Mutating an antibody Fv against a bacterial hydroperoxide reductase

The target, a bacterial hydroperoxide reductase: MSLTVFRGTAKLMEGMAVECQSGDHRFVLDEPKELGGSDTGMNPIAATLCALGACQAIVASCYAKAKGIELEEYWVEVEGDLDVRGFQGDKTVKPGIQAIRCKSHVKAKNSRAEIEEFVKFVEETCPVGDTIKNSASISSEIVIEG

The starting Fv: VH: QVQLVQSGAEVKKPGSSVKVSCKASGYTSDYSYIHWVRQAPGQGLEWIGYIVASSGYTEYNQKFKDKATITADESTNTAYMELSSLRSEDTAVYYCARGVLQLAYWGQGTLVTVSS VL: DIQMTQSPSTLSASVGDRVTITCSASSSVNFLHWYQQKPGKAPKLLIYTNSRLESGVPARFSGSGSGTEFTLTISSLQPDDFATYYCHQSTGGRHTFGQGTKVEVK

In silico complex, binder last:
Amino acid sequence: MSLTVFRGTAKLMEGMAVECQSGDHRFVLDEPKELGGSDTGMNPIAATLCALGACQAIVASCYAKAKGIELEEYWVEVEGDLDVRGFQGDKTVKPGIQAIRCKSHVKAKNSRAEIEEFVKFVEETCPVGDTIKNSASISSEIVIEG
Amino acid sequence: QVQLVQSGAEVKKPGSSVKVSCKASGYTSDYSYIHWVRQAPGQGLEWIGYIVASSGYTEYNQKFKDKATITADESTNTAYMELSSLRSEDTAVYYCARGVLQLAYWGQGTLVTVSS
Amino acid sequence: DIQMTQSPSTLSASVGDRVTITCSASSSVNFLHWYQQKPGKAPKLLIYTNSRLESGVPARFSGSGSGTEFTLTISSLQPDDFATYYCHQSTGGRHTFGQGTKVEVK
């Protein structure tokens, strides 16, 4: 078994702001004022979309040379549809993202067909994309601090 | 800084319609919900509904479902509310406001007077 | 829809008084907000999400409560605080205001 454990912690600070950490890297997630936060960082939904786009760009960076792609630029616009009423307490509304759309912007010295094939490979190889599309199991344990 | 500027006061006859505008300027976020709230003279605040500018989705207070129509033009950052079949009891100040959970930003209000 | 009932409807007070306004909901509310309104002006957000103080609002204002019972407190009333106050709930994307509480000079 060659499973590697990836780790993160998320600690609530003042208000809605959350300090996220993985190893020595930290960033803050929050909510916009419209959702009751202090707007000191992007919200978790936007961060999820950014993580998807980032994963695709990293995969592209890792594989361009091996796939014969003369890659000059790769960036991804990501949109997700979410109905905030689920979060607001409407039990008939799914609280999660309902649809995600990616638009990949590629500058490379290859044919359109080669670039399209590469983008498909990137999307299929992306761990974050696969996790969102084919959900992983989530289990939970509660530790009550004294 | 977000500012909401509404169109000017209107005097209307019973049976006519009116369209009030609300133009947003300053910082705009992806959470562009524009609400409409009415206040009849000497009375409290009543929520009418909102529009999500990016999708065109609307939600209404049932009381106003057949009275008010909320629209938006994302290219001009402007929301509109049209009131139809005006009656004297529709005389009120109409506010637009921006927010999702709370209404953090408010327009100056538009007085609509319905009289013969 | 969730109905919001404020009490009292009118409150006479003097500068320096501690003022308490209550808001009761017909069913449980997750998101409760308070607004101040002066004659001829738009409402101004004071407290959001039950107890969070809006930027620029004096610390003498505080909000408390959960479930169906909520309170706005002004610890020491100032001349600028004579106004009408409204509670507002936004649970489930449905919005309801209380009837208002007018705070006036004794």

The site has two main parts: a target loop running from E31 to G36, with N43 nearby, and a helical stretch carrying V84, R85, F87 and Q88. In CDR-H3, VH V100 and L101 pair their backbones with that of target E34 and pack between loop and helix, while VL gathers mainly around target Q88.

Antibody residues are marked VH or VL and numbered sequentially along each chain. Every structure here is modelled, and every outcome reflects a predicted interface score rather than a measurement.

The first variant, VL E54→D with VL T91→D, scores about level with the starting Fv, which stays the running best. The shorter aspartate at VL 54 loses the salt bridge to target K33, while VL 91 still only grazes target Q88. VH Y31 gains packing against target N43. The salt bridge appears dispensable in this setting.

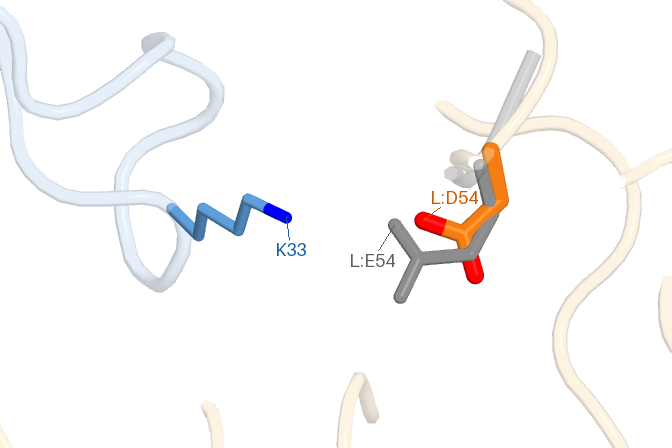
VL E54→D beside target K33, with the old side chain in gray, the new one in orange and the target in blue. In every panel, a dashed line is a polar contact in that particular model; the text goes by what most predictions agree on, which may be fewer bonds.

With VH S29→G, VL S90→F and VL T91→S, the modelled interface deteriorates sharply. Beforehand, VH S29 hydrogen-bonds to target E34 and the VL S90 backbone to target Q88. The variant cannot be placed reliably, so its contacts are unknown. A phenyl ring may crowd the space near Q88, but no mutation is tested alone.

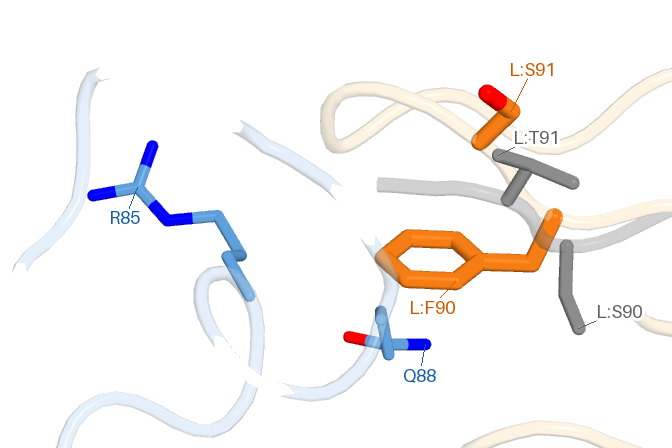
VL S90→F and T91→S near target R85 and Q88, overlaid on the earlier design's pose.

Pairing VH Q102→R with VL E54→Q scores far below the running best. Both original residues engage target K33, through a hydrogen bond to its backbone and a salt bridge respectively, and no trustworthy pose emerges after the change. Since the bridge seemed expendable earlier, suspicion falls on arginine's bulk or on the combined positive shift beside a lysine.

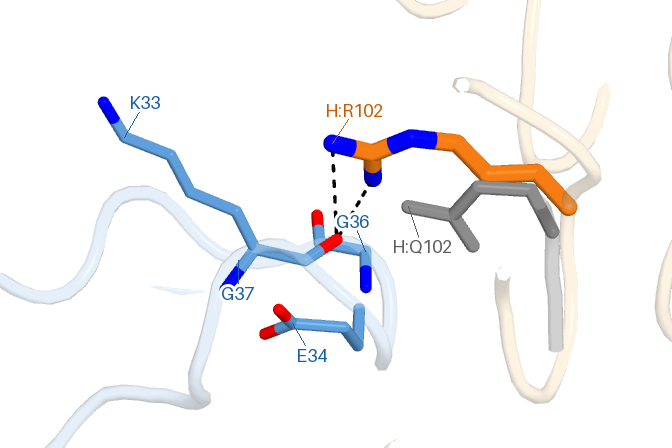
VH Q102→R with target K33, E34, G36 and G37.

VH Y57→D together with VH A104→V improves the modelled interface, and both are carried forward. VH 57 gives up its hydrogen bond to target R85, while valine at VH 104 packs against target K33, where alanine had no lasting contact. Lysine has a long hydrocarbon stem, and covering it plausibly outweighs the lost bond, although the aspartate may also contribute.

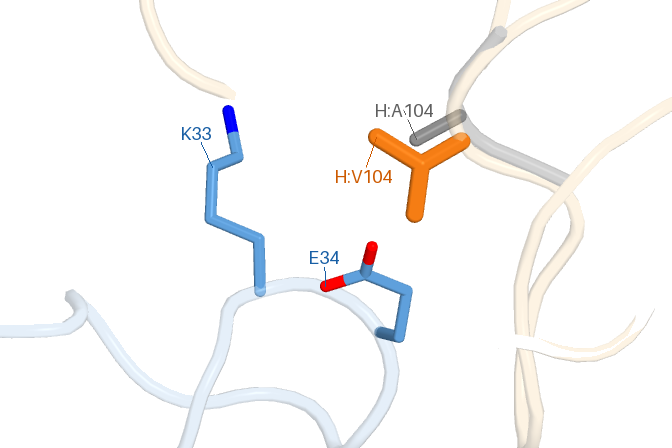
VH A104→V beside target K33 and E34.

The variant with VH S29→A and VL Y48→R scores below the running best. Alanine loses the serine's marginal contact with target E34. Arginine keeps the tyrosine's packing against target G36 and adds a hydrogen bond to the target G37 backbone. The contacts do not readily explain the decline, and an extra bond evidently guarantees nothing.

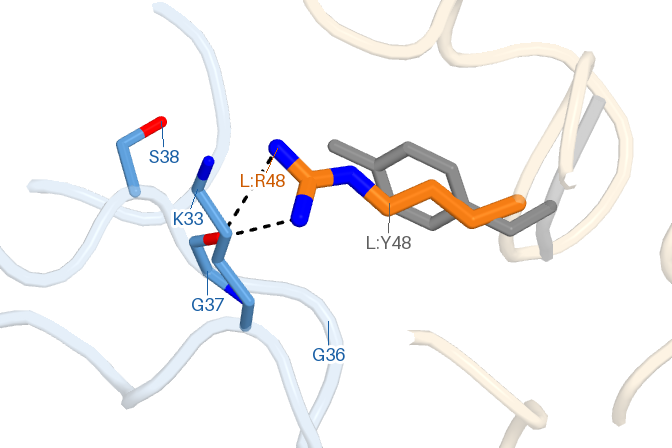
VL Y48→R with target K33, G36, G37 and S38.

When VH G99→R is combined with VL F31→E, the modelled interface deteriorates greatly. VH G99 lies at the edge of target E34, and VL F31 rests against target F87 and Q88. The variant has no dependable pose. There may be no room for arginine in place of glycine, and glutamate is probably a poor partner for an aromatic patch.

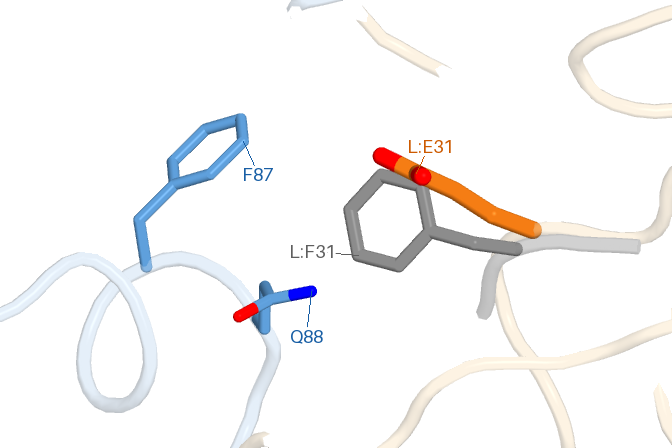
VL F31→E near target F87 and Q88, overlaid on the earlier design's pose.

VH T28→I with VL N50→A scores above the running best, and both mutations are kept. Neither position makes a persistent target contact before or after, so direct contacts cannot account for the gain. An effect on the shape of the CDR loops is possible.

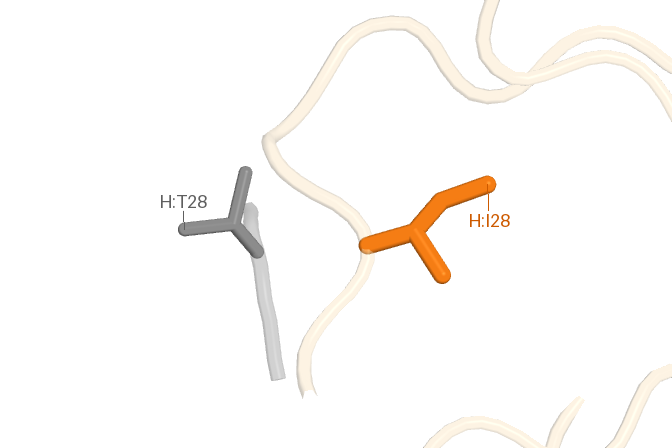
VH T28→I, with no target residue near enough to draw.

Combining VH V104→W with VH Y105→Q leaves the score essentially unchanged, so the running best stands. Tryptophan keeps valine's packing against target K33 and reaches E34 as well, while glutamine drops the tyrosine's faint contact with K33. VH S32 gains packing and a hydrogen bond with target E34, but VH Y31 no longer packs against target L35. The larger side chain at VH 104 seems tolerated, with no net benefit in this pairing.

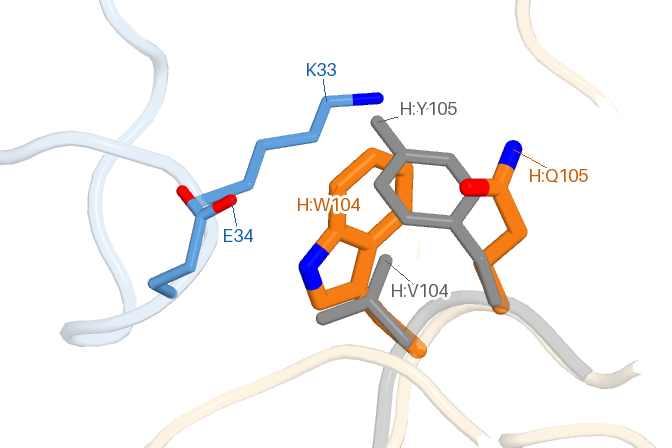
VH V104→W and Y105→Q beside target K33 and E34.

With VH D30→Y, S32→N and V52→I, the modelled interface improves, and all three join the running best. The aspartate had no stable contact, whereas VH Y30 packs against target P32, N43 and A46 and hydrogen-bonds to the N43 backbone. Tyrosine suits such a surface, offering a ring to proline and alanine and a hydroxyl to the backbone.

Nearby, VH S29 gains packing with target P32 and a hydrogen bond to E34, and VH Y31 bonds to target E31. Packing is lost between VH V100 and target V84, VL F31 and target F87, and VL R52 and target M16. VH 32 and 52 stay out of steady contact, making the tyrosine the likeliest contributor, though it is not isolated.

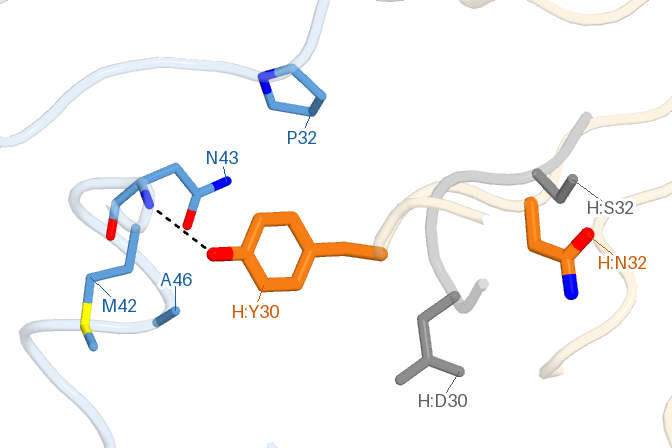
VH D30→Y and S32→N with target P32, M42, N43 and A46.

Next, VH Y30→F, VH Y33→F and VL S90→G together score below the running best. Without its hydroxyl, VH 30 loses the hydrogen bond and packs only against target N43. VL 90 loses its backbone bond to target Q88, and VL F31 shifts from target Q88 to F87. VH F33 sits more firmly on target V84 than the tyrosine did, apparently without making up for these losses.

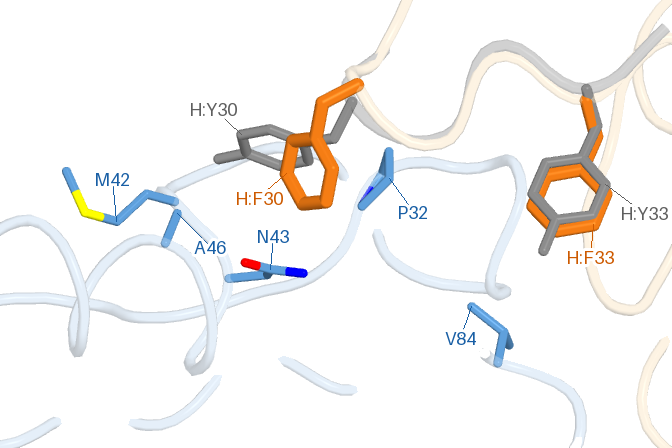
VH Y30→F and Y33→F with target P32, M42, N43, A46 and V84.

The combination of VH Y50→R, VH G99→K and VL G93→D scores far below the running best. The original residues only brush the target: VH Y50 at R85, VH G99 at E34, and VL G93 at R85 and Q88. No reliable complex is predicted. Both variants with a long basic residue at VH 99 fare badly despite the nearby glutamate, which suggests limited room, though each carries other mutations.

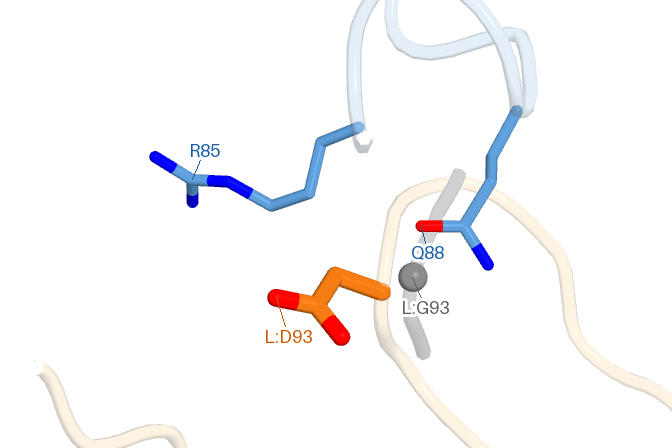
VL G93→D near target R85 and Q88, overlaid on the earlier design's pose.

After VH Y30→I and Y31→F, the modelled interface deteriorates. Isoleucine reduces the packing and hydrogen bonding of VH Y30 to a glancing contact with target N43. VH F31 still packs against target P32, L35 and V84, but loses the hydrogen bonds to E31 and N43. A salt bridge regained between VH R98 and target E34 does not appear to compensate.

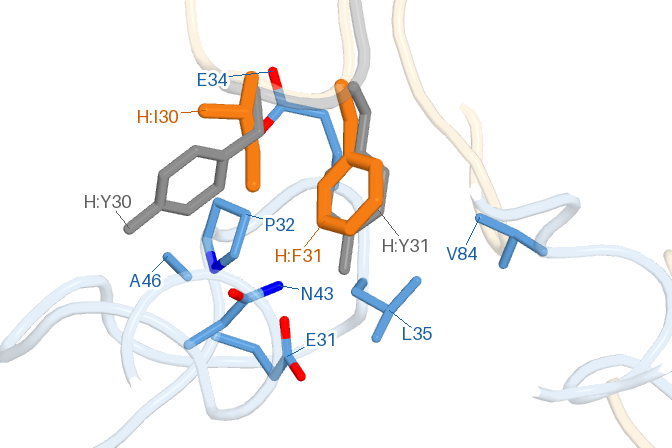
VH Y30→I and Y31→F with target E31, P32, L35, N43, A46 and V84.

VH L101→Y with VL T91→A scores far below the running best. Locally, little changes: tyrosine keeps leucine's backbone bond to target E34 and its packing against L35 and Q88, and adds F87, while VL 91 still skims target Q88. VH R98 also bridges to target E34, and VL F31 regains target F87. However, VH S29 and Y30 both lose target P32, and VH Y30 loses its bond to the target N43 backbone. The larger ring may shift the Fv at the expense of CDR-H1, a reason to inspect the whole interface after any mutation.

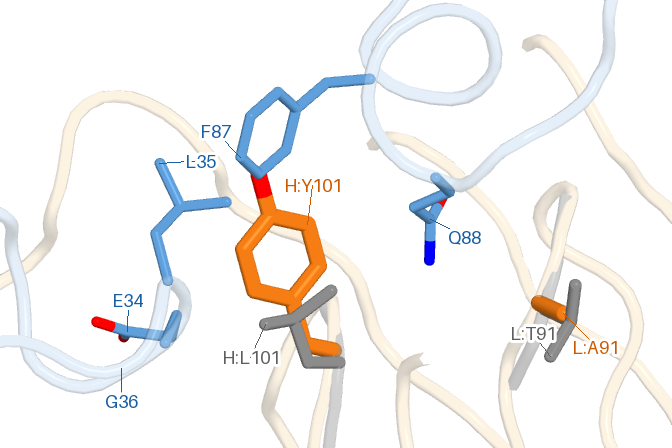
VH L101→Y and VL T91→A with target E34, L35, G36, F87 and Q88.

VL Y48→N with VL G92→S scores about the same as the running best and is not adopted. Asparagine gives up the packing against target G36. Serine keeps the backbone bond to target Q88 and adds contact with target D90. Elsewhere, VL F31 regains target F87, and VH Q102 loses its bond to the target K33 backbone. Gains and losses seem to balance.

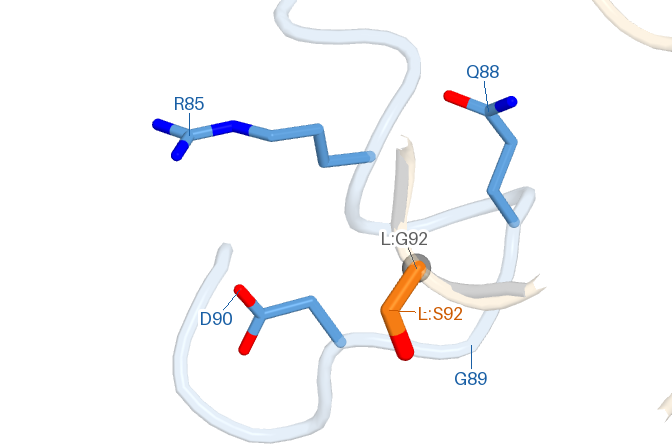
VL G92→S with target R85, Q88, G89 and D90.

The overall best design carries VH T28→I, D30→Y, S32→N, V52→I, Y57→D and A104→V, plus VL N50→A. It scores far above the starting Fv, and its interface is predicted with moderate confidence.

Its sequence: VH: QVQLVQSGAEVKKPGSSVKVSCKASGYISYYNYIHWVRQAPGQGLEWIGYIIASSGDTEYNQKFKDKATITADESTNTAYMELSSLRSEDTAVYYCARGVLQLVYWGQGTLVTVSS VL: DIQMTQSPSTLSASVGDRVTITCSASSSVNFLHWYQQKPGKAPKLLIYTASRLESGVPARFSGSGSGTEFTLTISSLQPDDFATYYCHQSTGGRHTFGQGTKVEVK

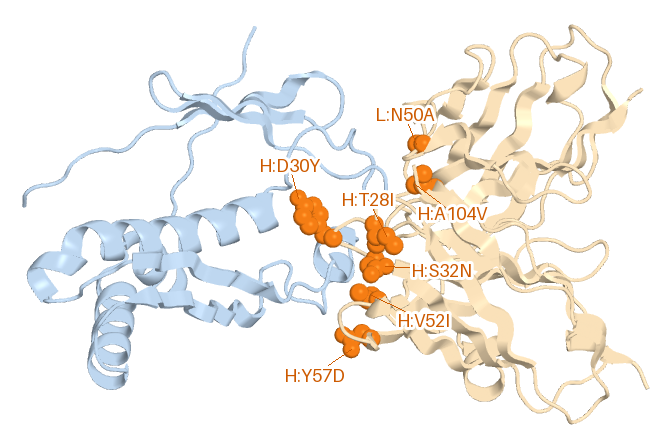
The whole final complex, with the target in pale blue, the Fv in pale orange and the side chains that differ from the start as orange spheres.

The predictions favor a binder that holds the target loop with both CDR-H1 and CDR-H3. Tyrosines at VH 30 and 31 supply rings for target P32 and hydrogen bonds for N43 and E31, with VH S29 bonding to target E34. Medium-sized aliphatic residues at VH 100 and 101 cover target L35 while their backbones pair with E34. A hydrophobic residue at VH 104 lies against target K33, and valine is enough. On the helical side, the favored design keeps an aromatic VL F31 and the backbones of small residues at VL 90 and 92 against target Q88, with acidic VH E59 opposite target R85.

The salt bridge to target K33 and the hydrogen bond from VH 57 look optional. With the caution that mutations came in groups, the predictions disfavor long basic residues at VH 99, VH 102 and VL 48, bulky rings at VH 101 and VL 90, an acid at VL 31, and removing the tyrosine hydroxyls at VH 30 and 31.